# Substitutions in a minibinder against a histidine kinase domain-containing protein

The target was a histidine kinase domain-containing protein from Eubacteriales.

Target sequence: MILALSEMFRFNLSGKTKETSLSEEIQNIRNYLLLQKKRFQDKLDFFIDIPDELLETRVLKFTLQPLVENSIHHGVGNIEGNGRVYIIGEDYDEEVRLYVIDNGNGIDEELIKRILNGEERGSQTRGHGKGVFNVNERIKLHFGEEYGLTYENIKTGGTRVTVRIPKKGEGCNAERIDR

Starting binder sequence: MPRPVSPARAAEEVARAEELYRLLLDLPGVTPEQARARVQRYLDAVARNAELMSPEAVEERRRRGREFAERQLR

All structures and effects on binding described here came from computation rather than experiment.

## Candidate 1: L20S

Leu20, in the binder's first helix, lay against target Phe47 and Tyr86. Replacing it with serine was predicted to be very harmful relative to the starting design. No reliable binding arrangement emerged, probably because a small polar side chain could not cover the two aromatic rings as leucine had.

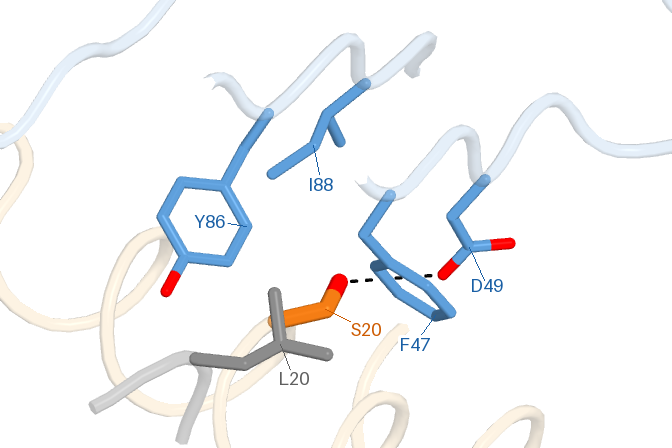
L20S, with the old side chain in gray, the new one in orange, and target Phe47, Asp49, Tyr86 and Ile88 in blue. Here and below, any dashes link polar atoms that lie close in one sampled model; the description keeps to bonds found in a majority of the models.

## Candidate 2: E12L, R16H and L27K

In the binder's first helix, Glu12 grazed target Asn82, while Arg16 lay against target Asp45 and Arg84 and formed a salt bridge with the aspartate. Binder Leu27, in the following loop, touched target Tyr99 and Arg160. Together, the substitutions were computed to be strongly unfavorable. The binder could not be placed with confidence. Lysine may have been repelled by target Arg160, but no single change could be blamed.

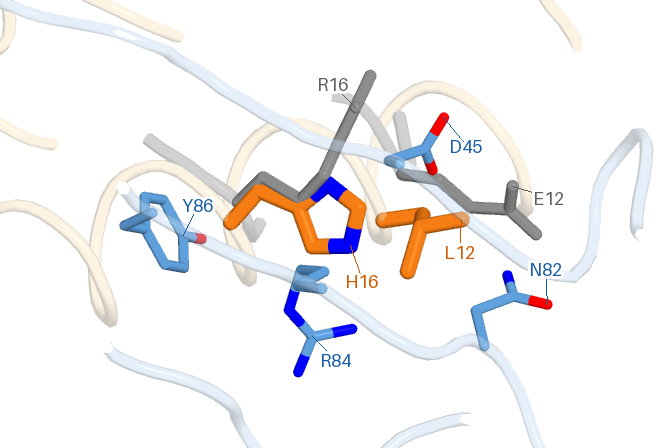
R16H and E12L, overlaid on the earlier design's pose, near target Asp45, Asn82, Arg84 and Tyr86.

## Candidate 3: V14E, Y42M and R66E

Tyr42, in the binder's second helix, rested on target Phe47. Binder Val14 and Arg66, in the first and third helices, had no lasting target contacts. This combination was predicted to stabilize the complex and became the running best. Met42 kept the contact with target Phe47, and neither new glutamate engaged the target. Flexible methionine may have fitted the ring better, although its contribution was not isolated.

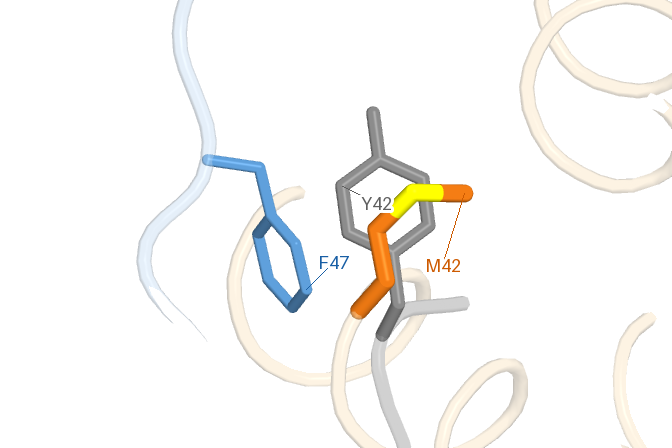
Y42M beside target Phe47.

## Candidate 4: R16M

Binder Arg16 paired with target Asp45 but also pressed against the positively charged target Arg84. Methionine here was predicted to be helpful and was carried forward. It lay against both residues, while binder Arg9 gained a salt bridge to target Asp45 and binder Glu12 a hydrogen bond to target Asn82. A neutral side chain plausibly relieved repulsion between the arginines while a neighbor took over the ion pair.

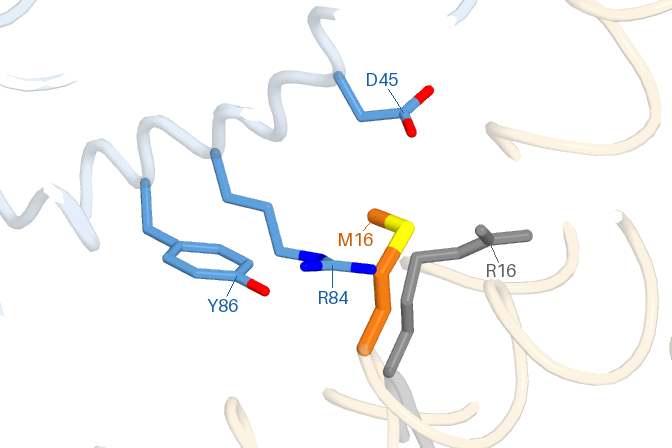
R16M with target Asp45, Arg84 and Tyr86.

## Candidate 5: E19I and L27T

Glu19, in the binder's first helix, sat against target Arg84 and Tyr86, forming a salt bridge and a hydrogen bond, respectively. Binder Leu27 touched target Tyr99 and Arg160. The two substitutions were predicted to destabilize the complex greatly, and no dependable pose was found. Isoleucine could supply neither of glutamate's polar interactions, a likely cost, though the shorter threonine may also have mattered.

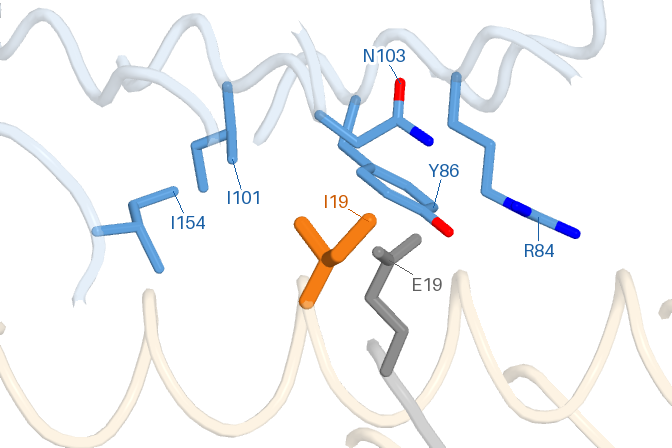
E19I, overlaid on the earlier design's pose, with target residues including Arg84 and Tyr86.

## Candidate 6: M16Q, L27M and M42L

Binder Met16 contacted target Asp45 and Arg84, Leu27 contacted target Tyr99 and Arg160, and Met42 contacted target Phe47. Changing all three was computed to be unfavorable. Gln16 retained only target Arg84, Met27 traded target Arg160 for Ile88, and Leu42 stayed on target Phe47. The lost contacts might have accounted for the decline, but the effects could not be separated.

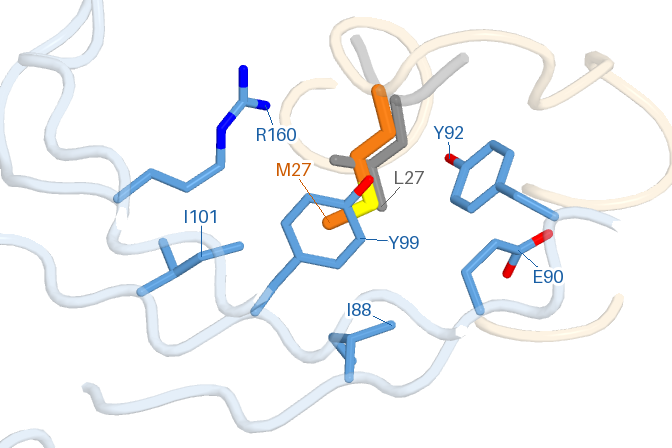
L27M with target residues including Ile88, Tyr99 and Arg160.

## Candidate 7: E12V, L23D and M42Y

Binder Glu12 hydrogen-bonded to target Asn82 and paired with target Arg84, close to the like-charged target Asp45. Leu23, also in the first helix, nestled against target Tyr86, Ile101 and Ile154, and binder Met42 touched target Phe47. The candidate was predicted to be very harmful.

Val12 and Asp23 only brushed the target, Tyr42 still met target Phe47, and binder Glu19 lost its hold on target Tyr86. Placing a charge on a hydrophobic patch was probably a major cause, though it was not tested alone.

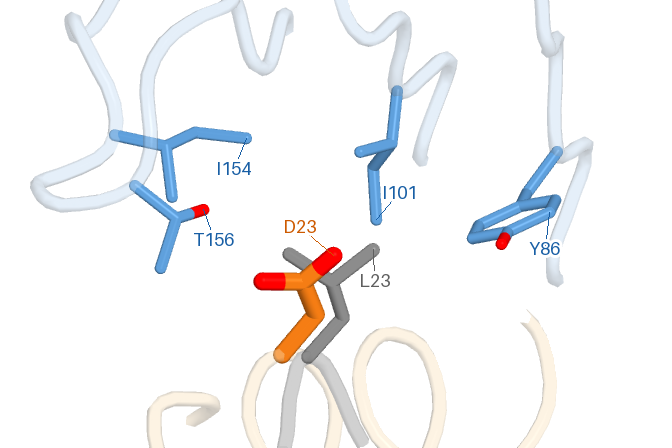
L23D with target Tyr86, Ile101, Ile154 and Thr156.

## Candidate 8: E19K

This substitution reversed the charge of binder Glu19, the partner of target Arg84 and Tyr86. By itself it was computed to be strongly unfavorable. The binder had no well-defined placement, most likely because attraction to the arginine became repulsion and the tyrosine lost a hydrogen-bond acceptor.

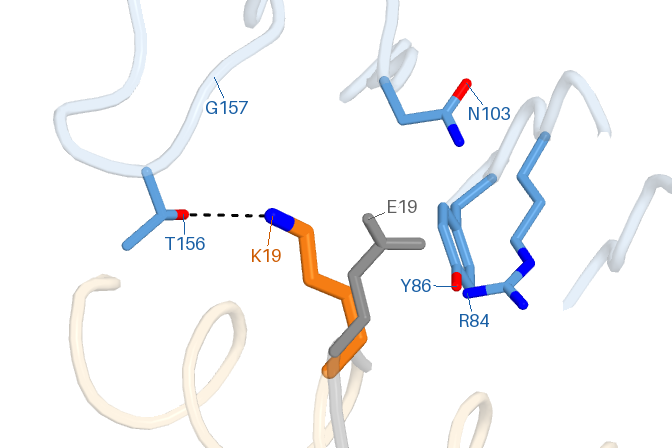
E19K with target residues including Arg84, Tyr86 and Asn103.

## Candidate 9: E19D, L20R and R38L

Binder Glu19 engaged target Arg84 and Tyr86, and binder Leu20 covered target Phe47 and Tyr86. Arg38, in the binder's second helix, formed salt bridges with target Asp49 and Glu90 and hydrogen bonds to the target backbone at Asp49 and Gly89. The substitutions were predicted to destabilize the complex severely, leaving no trustworthy pose. Each was a plausible cause: aspartate shortened the reach, arginine brought charge to a nonpolar contact, and leucine could not sustain a polar network.

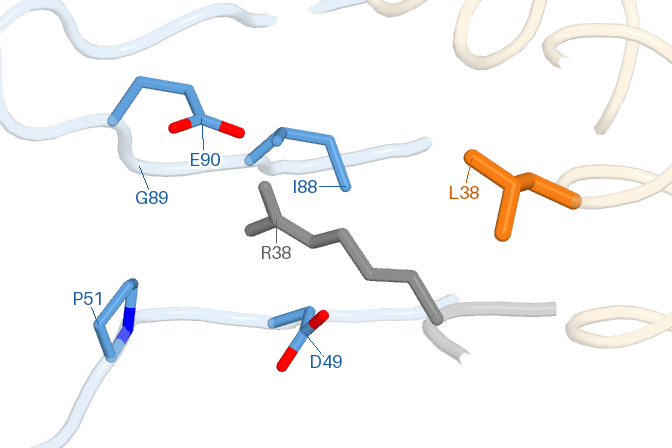
R38L, overlaid on the earlier design's pose, with target residues including Asp49, Gly89 and Glu90.

## Candidate 10: E12V and M16Q

Binder Glu12 made polar contacts with target Asn82 and Arg84, and binder Met16 lay against target Asp45 and Arg84. Replacing both was predicted to be harmful. Val12 made no persistent contact, while Gln16 stayed against target Arg84 and hydrogen-bonded to target Asp45 and Asn82. Those bonds may not have repaid the lost contacts, since polar groups must give up water to pair at an interface.

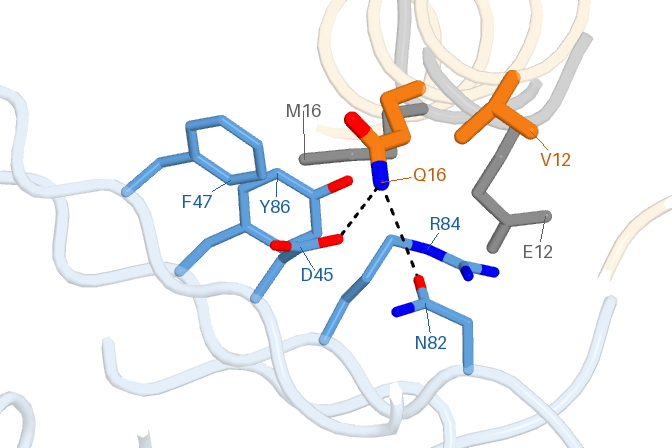
M16Q and E12V with target residues including Asp45, Asn82 and Arg84.

## Candidate 11: E70R

Glu70, in the binder's third helix, had no lasting contact with the target. Reversing its charge was predicted to be harmless but of no clear benefit, so the running best was unchanged. Arg70 did not engage the target either, which presumably explained the indifference.

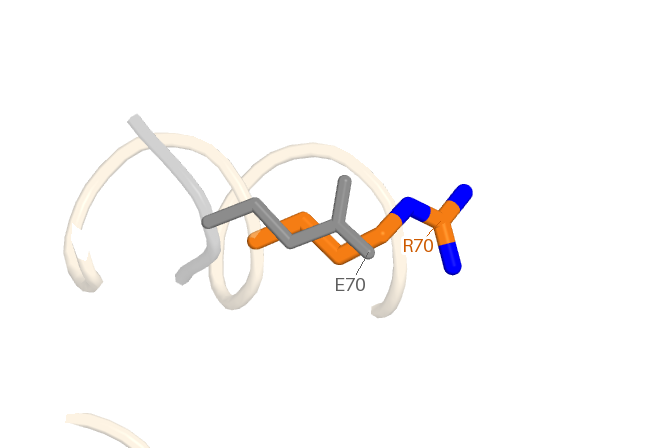
E70R, with no target residue near enough to be drawn.

## Candidate 12: E12I, E19L and A45M

Binder Glu12 and Glu19 both paired with target Arg84 and hydrogen-bonded to target Asn82 and Tyr86, respectively. Ala45, in the binder's second helix, touched target Phe47. This set was computed to be highly unfavorable, and the binder's position became uncertain. Removing both acidic partners of the arginine was a likely cause, although methionine might also have crowded the phenylalanine.

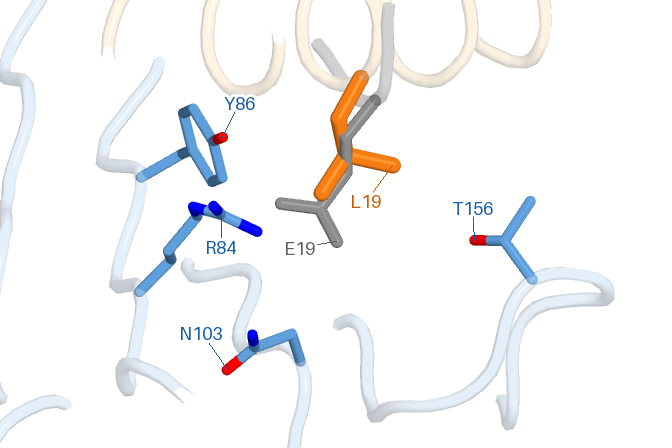
E19L with target Arg84, Tyr86, Asn103 and Thr156.

## Candidate 13: R38G

Binder Arg38 linked the second helix to target Asp49, Gly89 and Glu90. Removing its side chain was predicted to destabilize the complex. Gly38 merely skimmed target Phe47 and Asp49. The missing salt bridges and hydrogen bonds probably explained the loss, and glycine may also have loosened the helix.

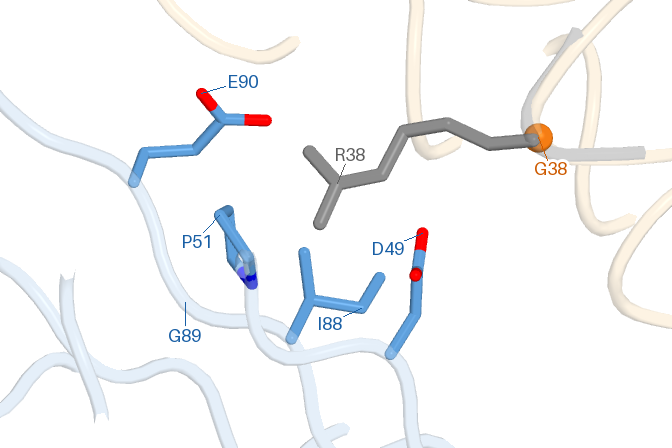
R38G with target residues including Asp49, Gly89 and Glu90.

## Candidate 14: E12Y and V46L

Binder Glu12 engaged target Asn82 and Arg84 while lying near the negative charge of target Asp45. Val46, in the binder's second helix, had no persistent target contact. The pair was computed to be favorable, and both substitutions entered the running best.

Tyr12 hydrogen-bonded to target Asp45 and Arg84 and lay against target Asn82 and Arg84, and binder Met16 gained contact with target Tyr86. Tyrosine plausibly removed a repulsion while preserving polar bonding. Leu46 still did not engage the target, but an indirect contribution could not be excluded.

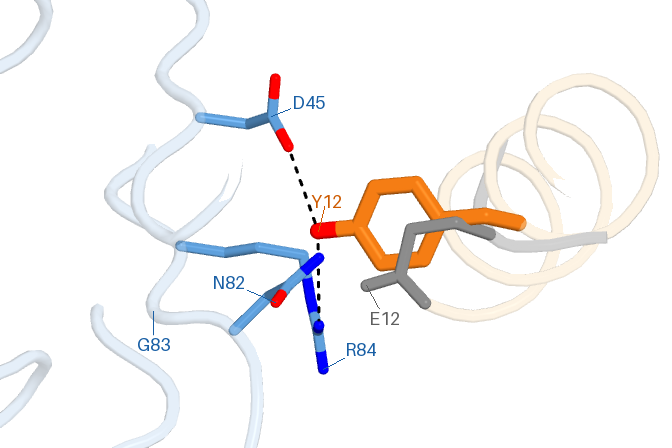
E12Y with target Asp45, Asn82, Gly83 and Arg84.

## Candidate 15: M42Y and R61A

Binder Met42 rested on target Phe47, whereas Arg61, in the binder's third helix, had no regular target partner. These substitutions were predicted to be harmful. Tyr42 also touched target Phe47 and Ala61 gained no contact, so the contacts did not explain the result. It agreed with candidate 3 in suggesting a preference for methionine, without isolating it.

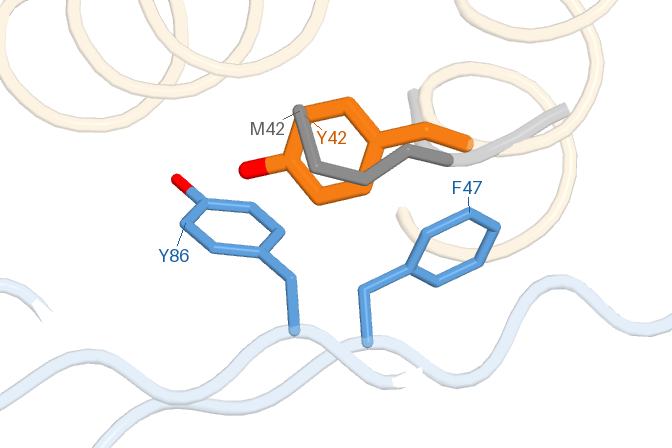
M42Y with target Phe47 and Tyr86.

## The design with E12Y, V14E, R16M, Y42M, V46L and R66E

Candidate 14, which inherited the substitutions of candidates 3 and 4, was the best overall. It was computed to be far more favorable than the starting design, and its interface was predicted with confidence.

Final binder sequence: MPRPVSPARAAYEEAMAEELYRLLLDLPGVTPEQARARVQRMLDALARNAELMSPEAVEERRRRGEEFAERQLR

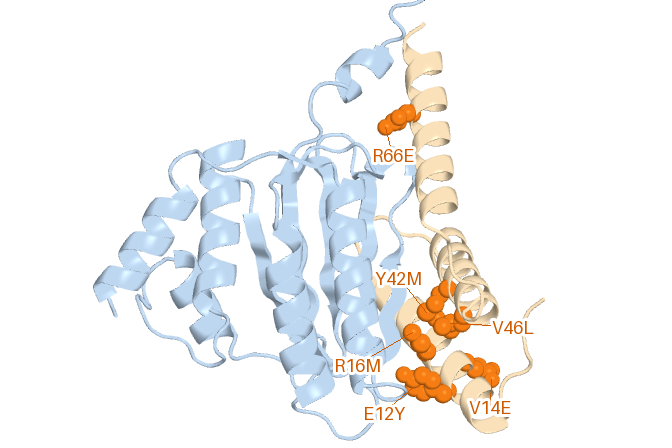
The whole final complex, with the target in pale blue, the binder in pale orange, and side chains that differ from the start as orange spheres.

## What the predictions favored

The predictions favored nonpolar side chains over the target's hydrophobic strand surface: binder Leu20 on target Phe47 and Tyr86, binder Leu23 on target Tyr86, Ile101 and Ile154, and, more tentatively, binder Met42 on target Phe47. Binder Leu24, Leu27 and Pro28 extended this coverage to target Ile88, Tyr99 and Tyr92, respectively.

Two charged anchors were supported by single substitutions: binder Glu19, facing target Arg84 and Tyr86, and binder Arg38, facing target Asp49 and Glu90. Beside the oppositely charged target Asp45 and Arg84, the predictions preferred large neutral side chains, methionine at binder position 16 and probably tyrosine at 12, with binder Arg9 supplying the salt bridge to the aspartate.

The changes to avoid, by these predictions, were small polar or charged residues at binder positions 20 and 23, and loss of either anchor. Replacing binder Leu27, or putting an aliphatic residue at position 12, also accompanied predicted losses, though each was tried only alongside other substitutions.